Mutating a nanobody against thioredoxin

The starting design was a nanobody lying with its CDR3 loop across the WCGPC active-site motif of a gammaproteobacterial thioredoxin. All structures and binding effects here came from computation, not experiment.

Target: MGIDGERYISGDNMKSLLKFEADWCGPCQQLKPIVKQHISDHPDVVLDTVNVDDPQRADLVVEHGVRAIPTLVLLEDGEVKARHQSTLPAPQLDVFVSQ

Starting nanobody: QVQLQESGGGLVQAGGSLRLSCAASGISISGNVLAWYRQTPGKQRERIAIIYSDGSTDYVDSVKGRFTISRDDAKNTMYLQMNSLIPEDTAVYYCNLRGQLKFMAELFWGRGTQVTVSS

In silico complex, binder last:
């Protein structure tokens, strides 16, 4: 089979973590170092931090129905796998992202 | 149960004024951040004014100098004074409260009030 290749895979086969937050959000500040450490330990996970006050990201806030922050949305290949509202400790973040 | 109720919308001629109110129940506005948003059909909600717990404010350029956000924590109510209205201000106006809880902050929204500015 020469170059009758596989179908291309659009985008990466990867996990993405959307983190919805705002500067005025106290619990969001608690979550920052926890997520930073997790991403450092798992470079295959792509973090996208979405400020809910950023008008250029308003579509994402609506799309994911964000009513509380911090909110984490786990995506794999662009599909929502899990959602979590509130800050959480590192072991719970590890479980959440491992899904 | 947290509720936000906007009032004061309606039809007004260009150059006119309106004052919107947002009464909160089930949560104290004291210590929390509040904002006014507006939305025209087919567009995203736009935050036009924000007022912080310390009373400081910020506005988008399109309303600066014409609109004034204020709060009365004793009455549990936020206001938007809208002066020198233009047809481009026609929108549904929403109040928003950023409630601080122990493990998260919750975004509460009112149902909206229509403002229509005729030329």
């Amino acid at each position: 089979m020469g170059i009758d290749g596989e179908r291309y895979i659009s985008g990466d086969n990867m996990k993405s973590l959307l983190k919805f937050e705002a500067d005025w959000c106290g619990p969001c500040q608690q979550l920052k170092p926890i997520v930073k450490q997790h991403i450092s330990d798992h470079p295959d996970v792509v973090l996208d931090t979405v400020n809910v006050d950023d008008p250029q990201r308003a579509d994402l806030v609506v799309e994911h129905g964000v009513r509380a922050i911090p909110t984490l949305v786990l995506l794999e290949d662009g599909e929502v796998k899990a959602r979590h509202q509130s800050t959480l400790p590192a072991p719970q973040l590890d479980v959440f992202v491992s899904q | 149960q947290v509720q936000l109720q906007e009032s004061g919308g309606g039809l007004v001629q260009a150059g006119g004024s309106l004052r919107l109110s947002c009464a909160a129940s089930g949560i104290s506005i004291s210590g929390n951040v509040l904002a006014w948003y507006r939305q025209t059909p087919g567009k995203q909600r736009e935050r036009i004014a924000i007022i912080y717990s310390d009373g400081s404010t910020d506005y988008v350029d399109s309303v600066k100098g014409r609109f004034t956000i204020s709060r009365d924590d004793a009455k549990n109510t936020m206001y938007l004074q809208m002066n020198s209205l233009i047809p481009e201000d026609t929108a549904v106006y929403y109040c928003n409260l950023r409630g601080q809880l122990k493990f998260m902050a919750e975004l509460f929204w009112g149902r909206g009030t229509q403002v229509t500015v005729s030329s």

Numbering is sequential along each chain, not by an antibody scheme. In CDR3, R98, A105 and L107 packed against target W24, and R98 formed a salt bridge with target D53. Binder Q100 hydrogen-bonded to the backbone of target W24 and G26, while binder M104 rested on target S86. Binder F103, A105 and L107 made backbone-to-backbone hydrogen bonds with target T87, I69 and R67, respectively. From the framework, R47 paired with target D53 and Q44 hydrogen-bonded to target D59. This design served as the current lead until a mutant outranked it.

The CDR3 mutant A105->G, E106->K, L107->V was worth a look, because it greatly impaired predicted binding. No reliable pose emerged. Shortening A105 and L107 probably stripped packing from target W24, though the charge reversal beside target R67 may also have hurt.

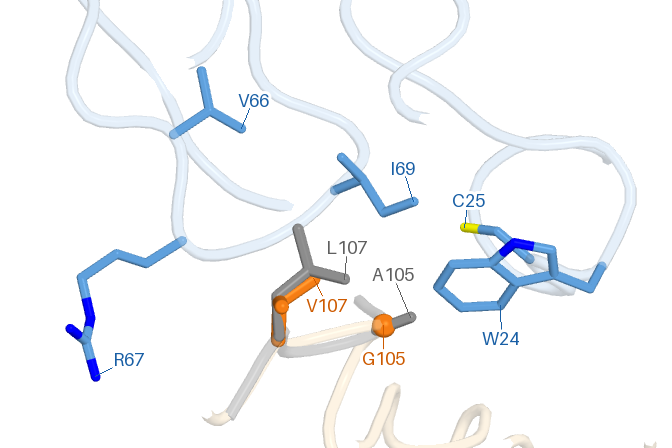
A105->G and L107->V near target W24, R67 and I69, with old side chains gray, new ones orange and target residues blue. Here and below, any dashes link polar atoms that lie close in one sampled model; a bond that most other predictions lack is treated as absent in the text.

After Q100->L, F103->Y and M104->Q, the binder was predicted to hold the target far more loosely than the current lead did. Its placement became uncertain. Leucine could not reproduce glutamine's hydrogen bonds, and the side chains facing target T87 and S86 became more polar; any of these could have contributed.

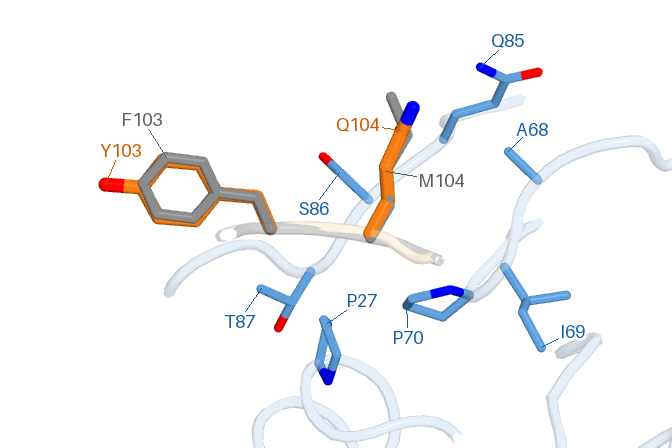
F103->Y and M104->Q near target S86 and T87.

In the R98->E mutant, predicted recognition of the target was much poorer. The model found no dependable pose. Arginine had lain against target W24 and paired with target D53, so a shorter, negative side chain presumably lost packing and repelled the aspartate.

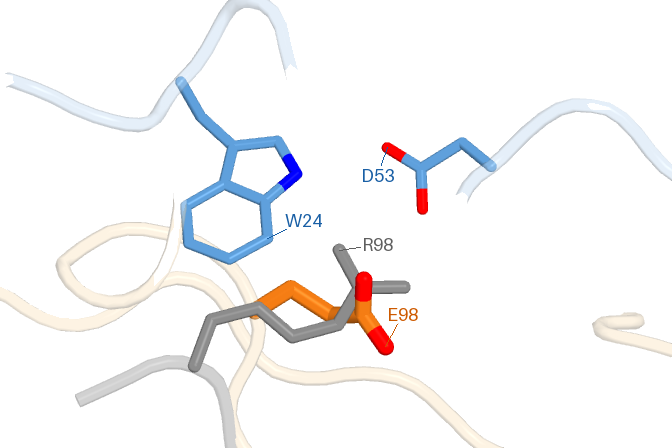
R98->E beside target W24 and D53.

Here K102->T, F103->V and M104->P sharply lowered computed binding. The complex was no longer well defined. Binder K102 had only grazed target P27, but valine and proline restrict the backbone and may have distorted the stretch bonded to target T87.

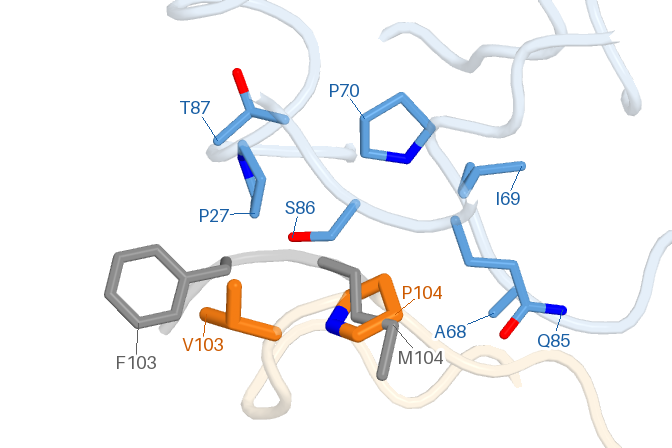
F103->V and M104->P near target S86 and T87.

Carrying R98->L, E106->D and L107->R, the binder formed a far weaker predicted interaction than the current lead. No clear binding mode remained. Leucine could not pair with target D53, and the new arginine brought positive charge toward target R67, both plausible costs.

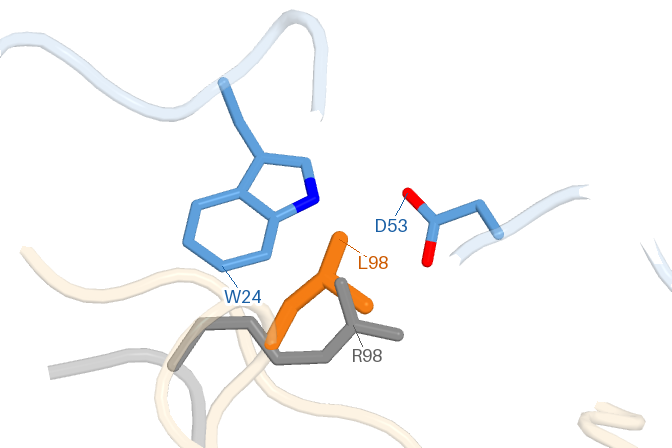
R98->L beside target W24 and D53.

What Q100->T, K102->V and E106->I did, basically, was leave predicted binding as it was. Binder T100 packed on target P27 in place of the old hydrogen bonds. Binder V102 and I106 only skimmed the target, which suggested tolerant positions. The mutations were not kept.

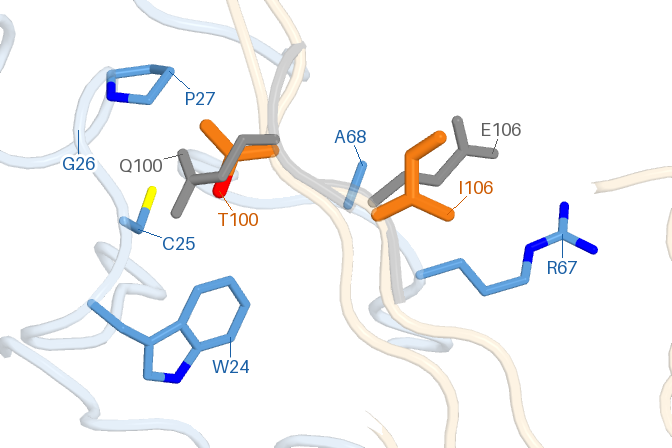
Q100->T and E106->I near target P27, R67 and A68.

Q100->M, L101->I and A105->V deserved a look, because together they impaired modelled binding. The pose was unreliable. Binder L101 had scarcely reached target P27, so likelier causes were the lost polar group at position 100 or a branched valine crowding target W24 and C25.

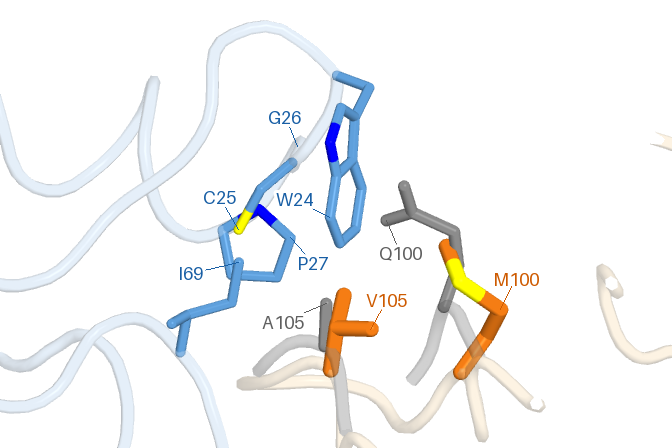
Q100->M and A105->V near target W24, C25 and G26.

After R98->M, L101->V and M104->L, the predicted grip was much looser than the current lead's. The binder could not be placed with confidence. Methionine offered a long chain for packing but no charge for target D53, a possible cause that the accompanying mutations left unproven.

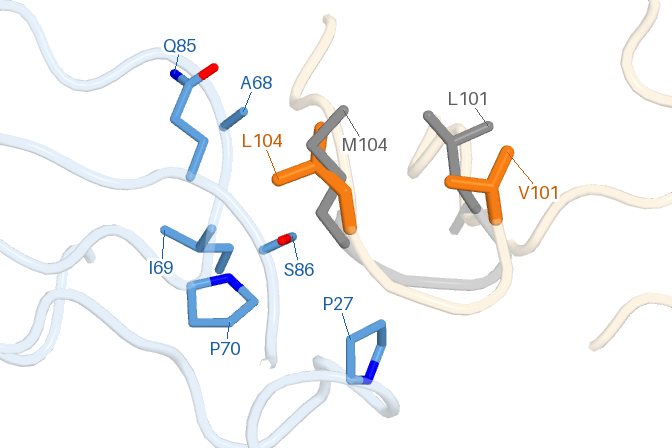
L101->V and M104->L near target P27 and S86.

In the S56->G mutant, computed recognition was intact. Neither residue at this CDR2 position made steady contact with the target, and serine was retained.

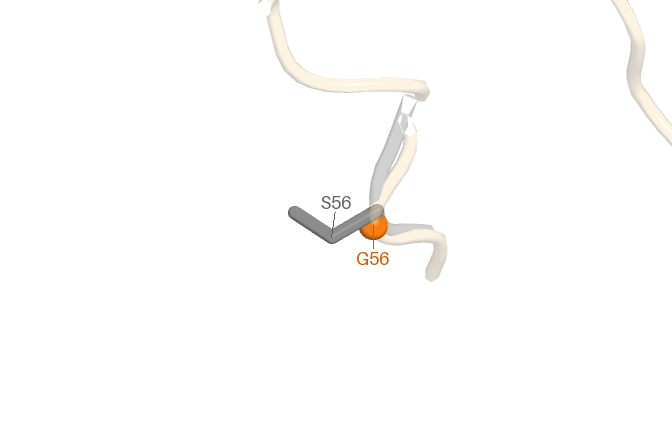
S56->G, with no target residue close enough to be drawn.

Here F103->M, E106->D and L107->G lowered predicted binding steeply. No convincing pose survived. Glycine removed a side chain from target W24 and may have loosened the backbone bonded to target R67, while the ring against target T87 was also gone.

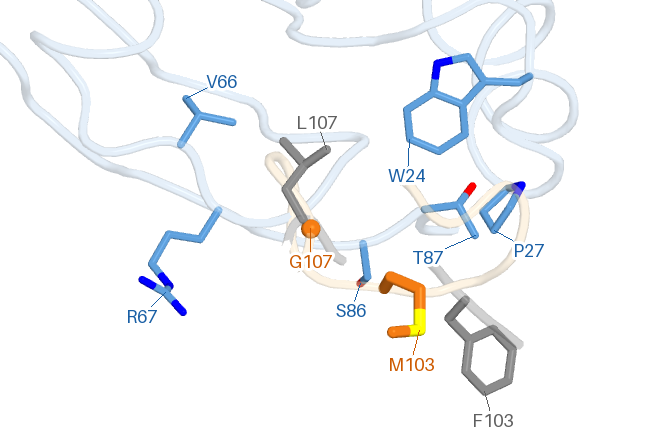
F103->M and L107->G near target W24, R67 and T87.

Carrying Q100->E, the binder formed a stronger predicted interaction than the current lead. Glutamate gave up the hydrogen bond to target W24, kept one to the backbone of target G26 and packed on target P27. These residues begin a helix, where exposed backbone NH groups plausibly welcome a negative charge. This mutant became the current lead.

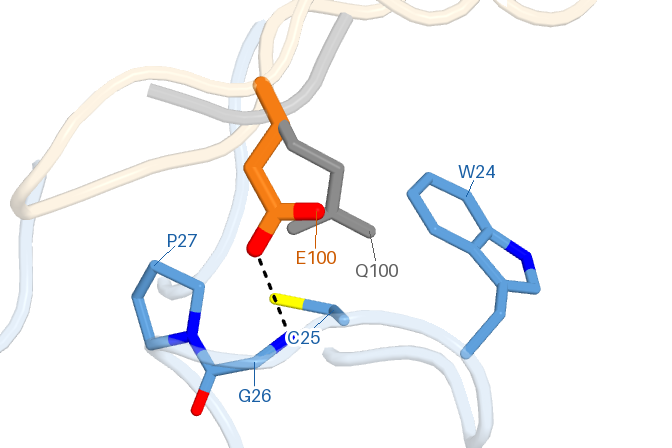
Q100->E beside target W24, G26 and P27.

What Y52->W did was reduce predicted binding. The CDR2 tyrosine had made no steady contact, and tryptophan merely brushed target W24. The contacts did not explain the loss, and tyrosine stayed.

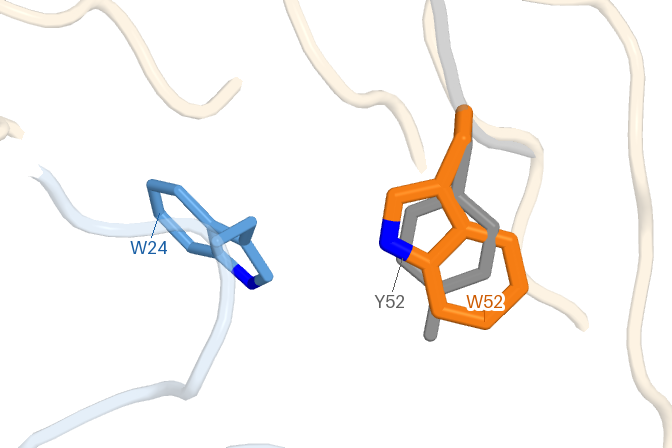
Y52->W near target W24.

R98->P, A105->Y and L107->I merited a look, because they severely impaired computed binding. The pose was left in doubt. All the replaced residues had packed on target W24; proline lacked arginine's reach, and tyrosine was probably too large for alanine's place.

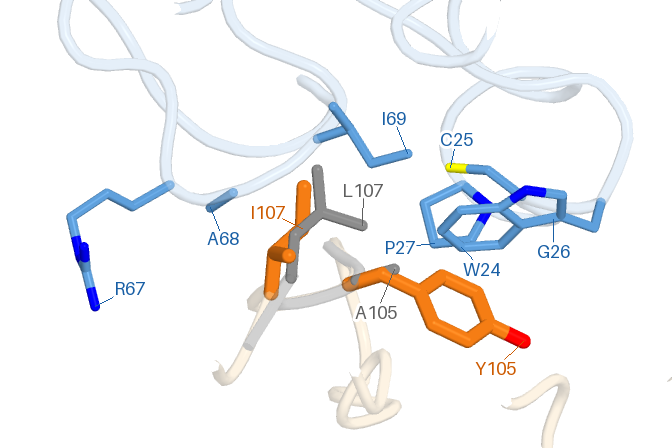
A105->Y and L107->I near target W24, R67 and I69.

After M104->W, A105->Y and L107->V, the modelled hold was far looser than the current lead's. Again no trustworthy pose appeared. Adjacent bulky rings may have kept the binder's backbone from target I69, while valine offered less than leucine to target W24, V52 and R67.

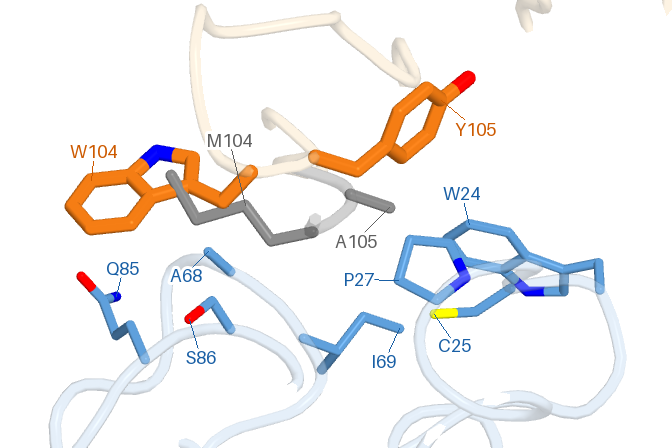
M104->W and A105->Y near target W24, I69 and S86.

In the G99->A, F103->Q, L107->F mutant, predicted recognition was much better. Binder F107 kept the backbone bond to target R67 and packed on target R67 and I69, though no longer on target W24 or V52. Binder Q103 preserved both bonding and packing at target T87, so no ring was required there. Binder A99 made no steady contact but may have stiffened the loop. Elsewhere, binder V33 and Y52 settled onto target W24, and binder Q44 packed on target D59. Credit could not be divided, and all three mutations entered the current lead.

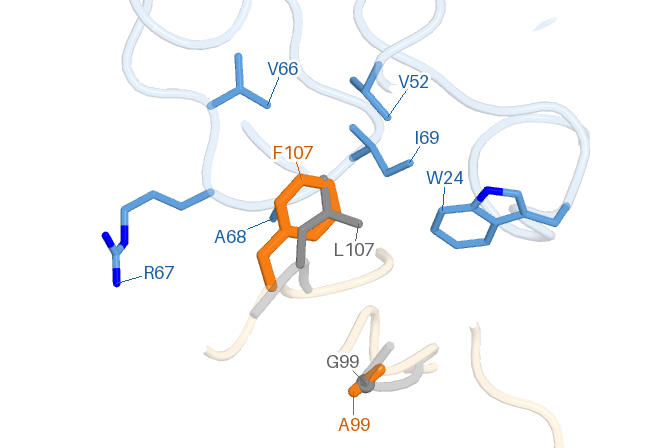
G99->A and L107->F, with target W24, R67 and I69.

Here Y52->W, on this new background, lowered predicted binding markedly. Tryptophan packed on target W24 as tyrosine had, and binder F107 gained contact with target A68, but binder V33 lost touch with target W24. The larger ring may have disturbed its CDR1 neighbour's fit.

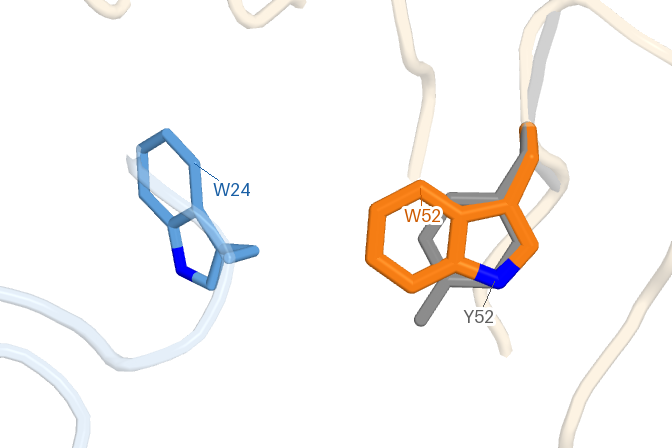
Y52->W beside target W24.

Carrying S30->R, Y52->W and L101->G, the binder made a weaker predicted interaction than the current lead. Binder R30 in CDR1 found no steady partner, and binder G101 stayed marginal at target P27. Binder W52 packed on target W24, and binder F107 reached target W24 and V52. However, binder V33 again left target W24, and binder Q103 stopped packing on target T87.

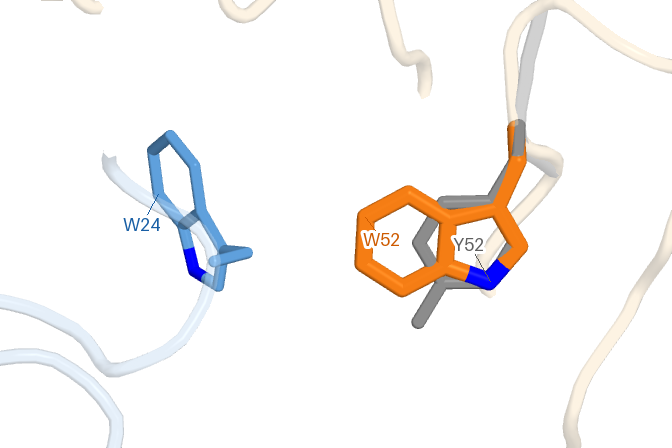
Y52->W next to target W24.

What E100->I, Q103->Y and F107->L did was greatly reduce computed binding. Isoleucine packed on target W24 but gave up the bond to target G26, and leucine lost the packing on target R67 and I69. Binder Y103 kept its contacts with target T87. Binder V33 and Y52 both came away from target W24, suggesting that the damage spread beyond CDR3.

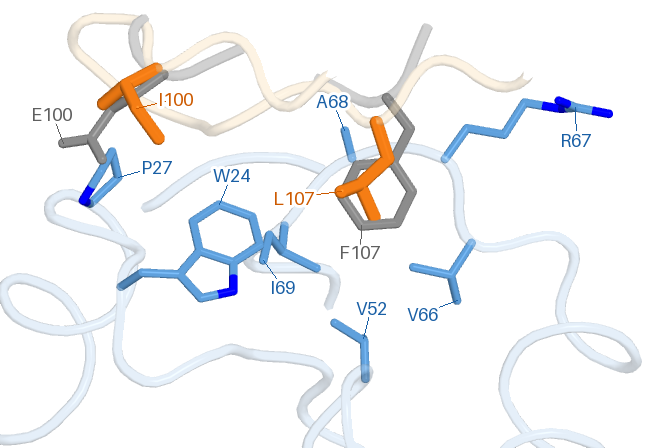
E100->I and F107->L near target W24, P27, R67 and I69.

V33->I, Y52->W and L101->G were worth a look, because they improved predicted binding. Binder I33 and W52 both packed on target W24, while binder G101 still hardly met target P27. As in the S30->R combination, binder F107 reached target W24 and V52, and binder Q103 lost its packing on target T87. The notable difference was that position 33 stayed in contact. Isoleucine's extra carbon may have let it work alongside tryptophan where valine could not, although V33->I was never tried alone. These mutations were kept.

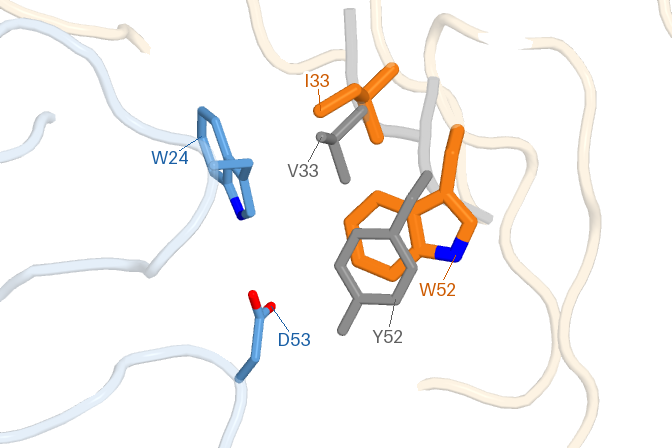
V33->I and Y52->W near target W24 and D53.

That mutant was the best overall, with a confidently modelled interface and far better predicted binding than the start. It combined V33->I, Y52->W, G99->A, Q100->E, L101->G, F103->Q and L107->F.

Final nanobody: QVQLQESGGGLVQAGGSLRLSCAASGISISGNILAWYRQTPGKQRERIAIIWSDGSTDYVDSVKGRFTISRDDAKNTMYLQMNSLIPEDTAVYYCNLRAEGKQMAEFFWGRGTQVTVSS

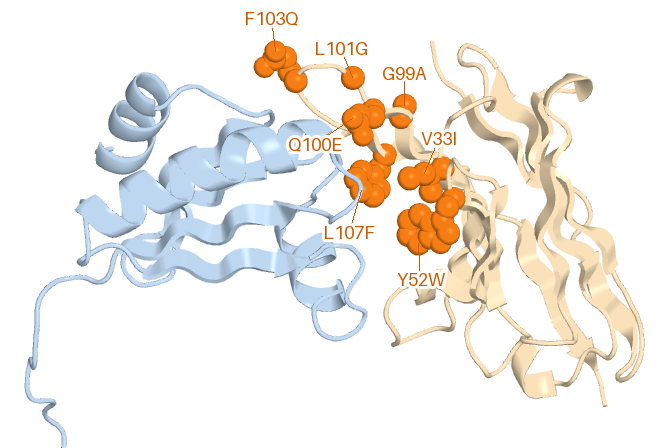
The final complex, with the target pale blue, the binder pale orange and side chains that differ from the start as orange spheres.

The predictions favored surrounding target W24 with binder I33, W52, R98, A105 and F107, with tryptophan at 52 appearing in an improved design only alongside isoleucine at 33. They favored arginine at 98 for target D53, supported by framework R47, and glutamate at 100 for the helix start at target G26. Backbone bonds from binder positions 103, 105 and 107 to target T87, I69 and R67 persisted, with glutamine suiting 103, small alanine 105 and aromatic phenylalanine 107. Binder M104 on target A68 and S86, and Q44 on target D59 and V62, completed the interface, while positions 56, 102 and 106 looked more forgiving. The clearest things to avoid were a negative charge at 98 and Y52->W alone. Combined mutants also argued, less directly, against an uncharged residue at 98, a hydrophobic one at 100, replacing M104 or A105, and shrinking the side chain at 107.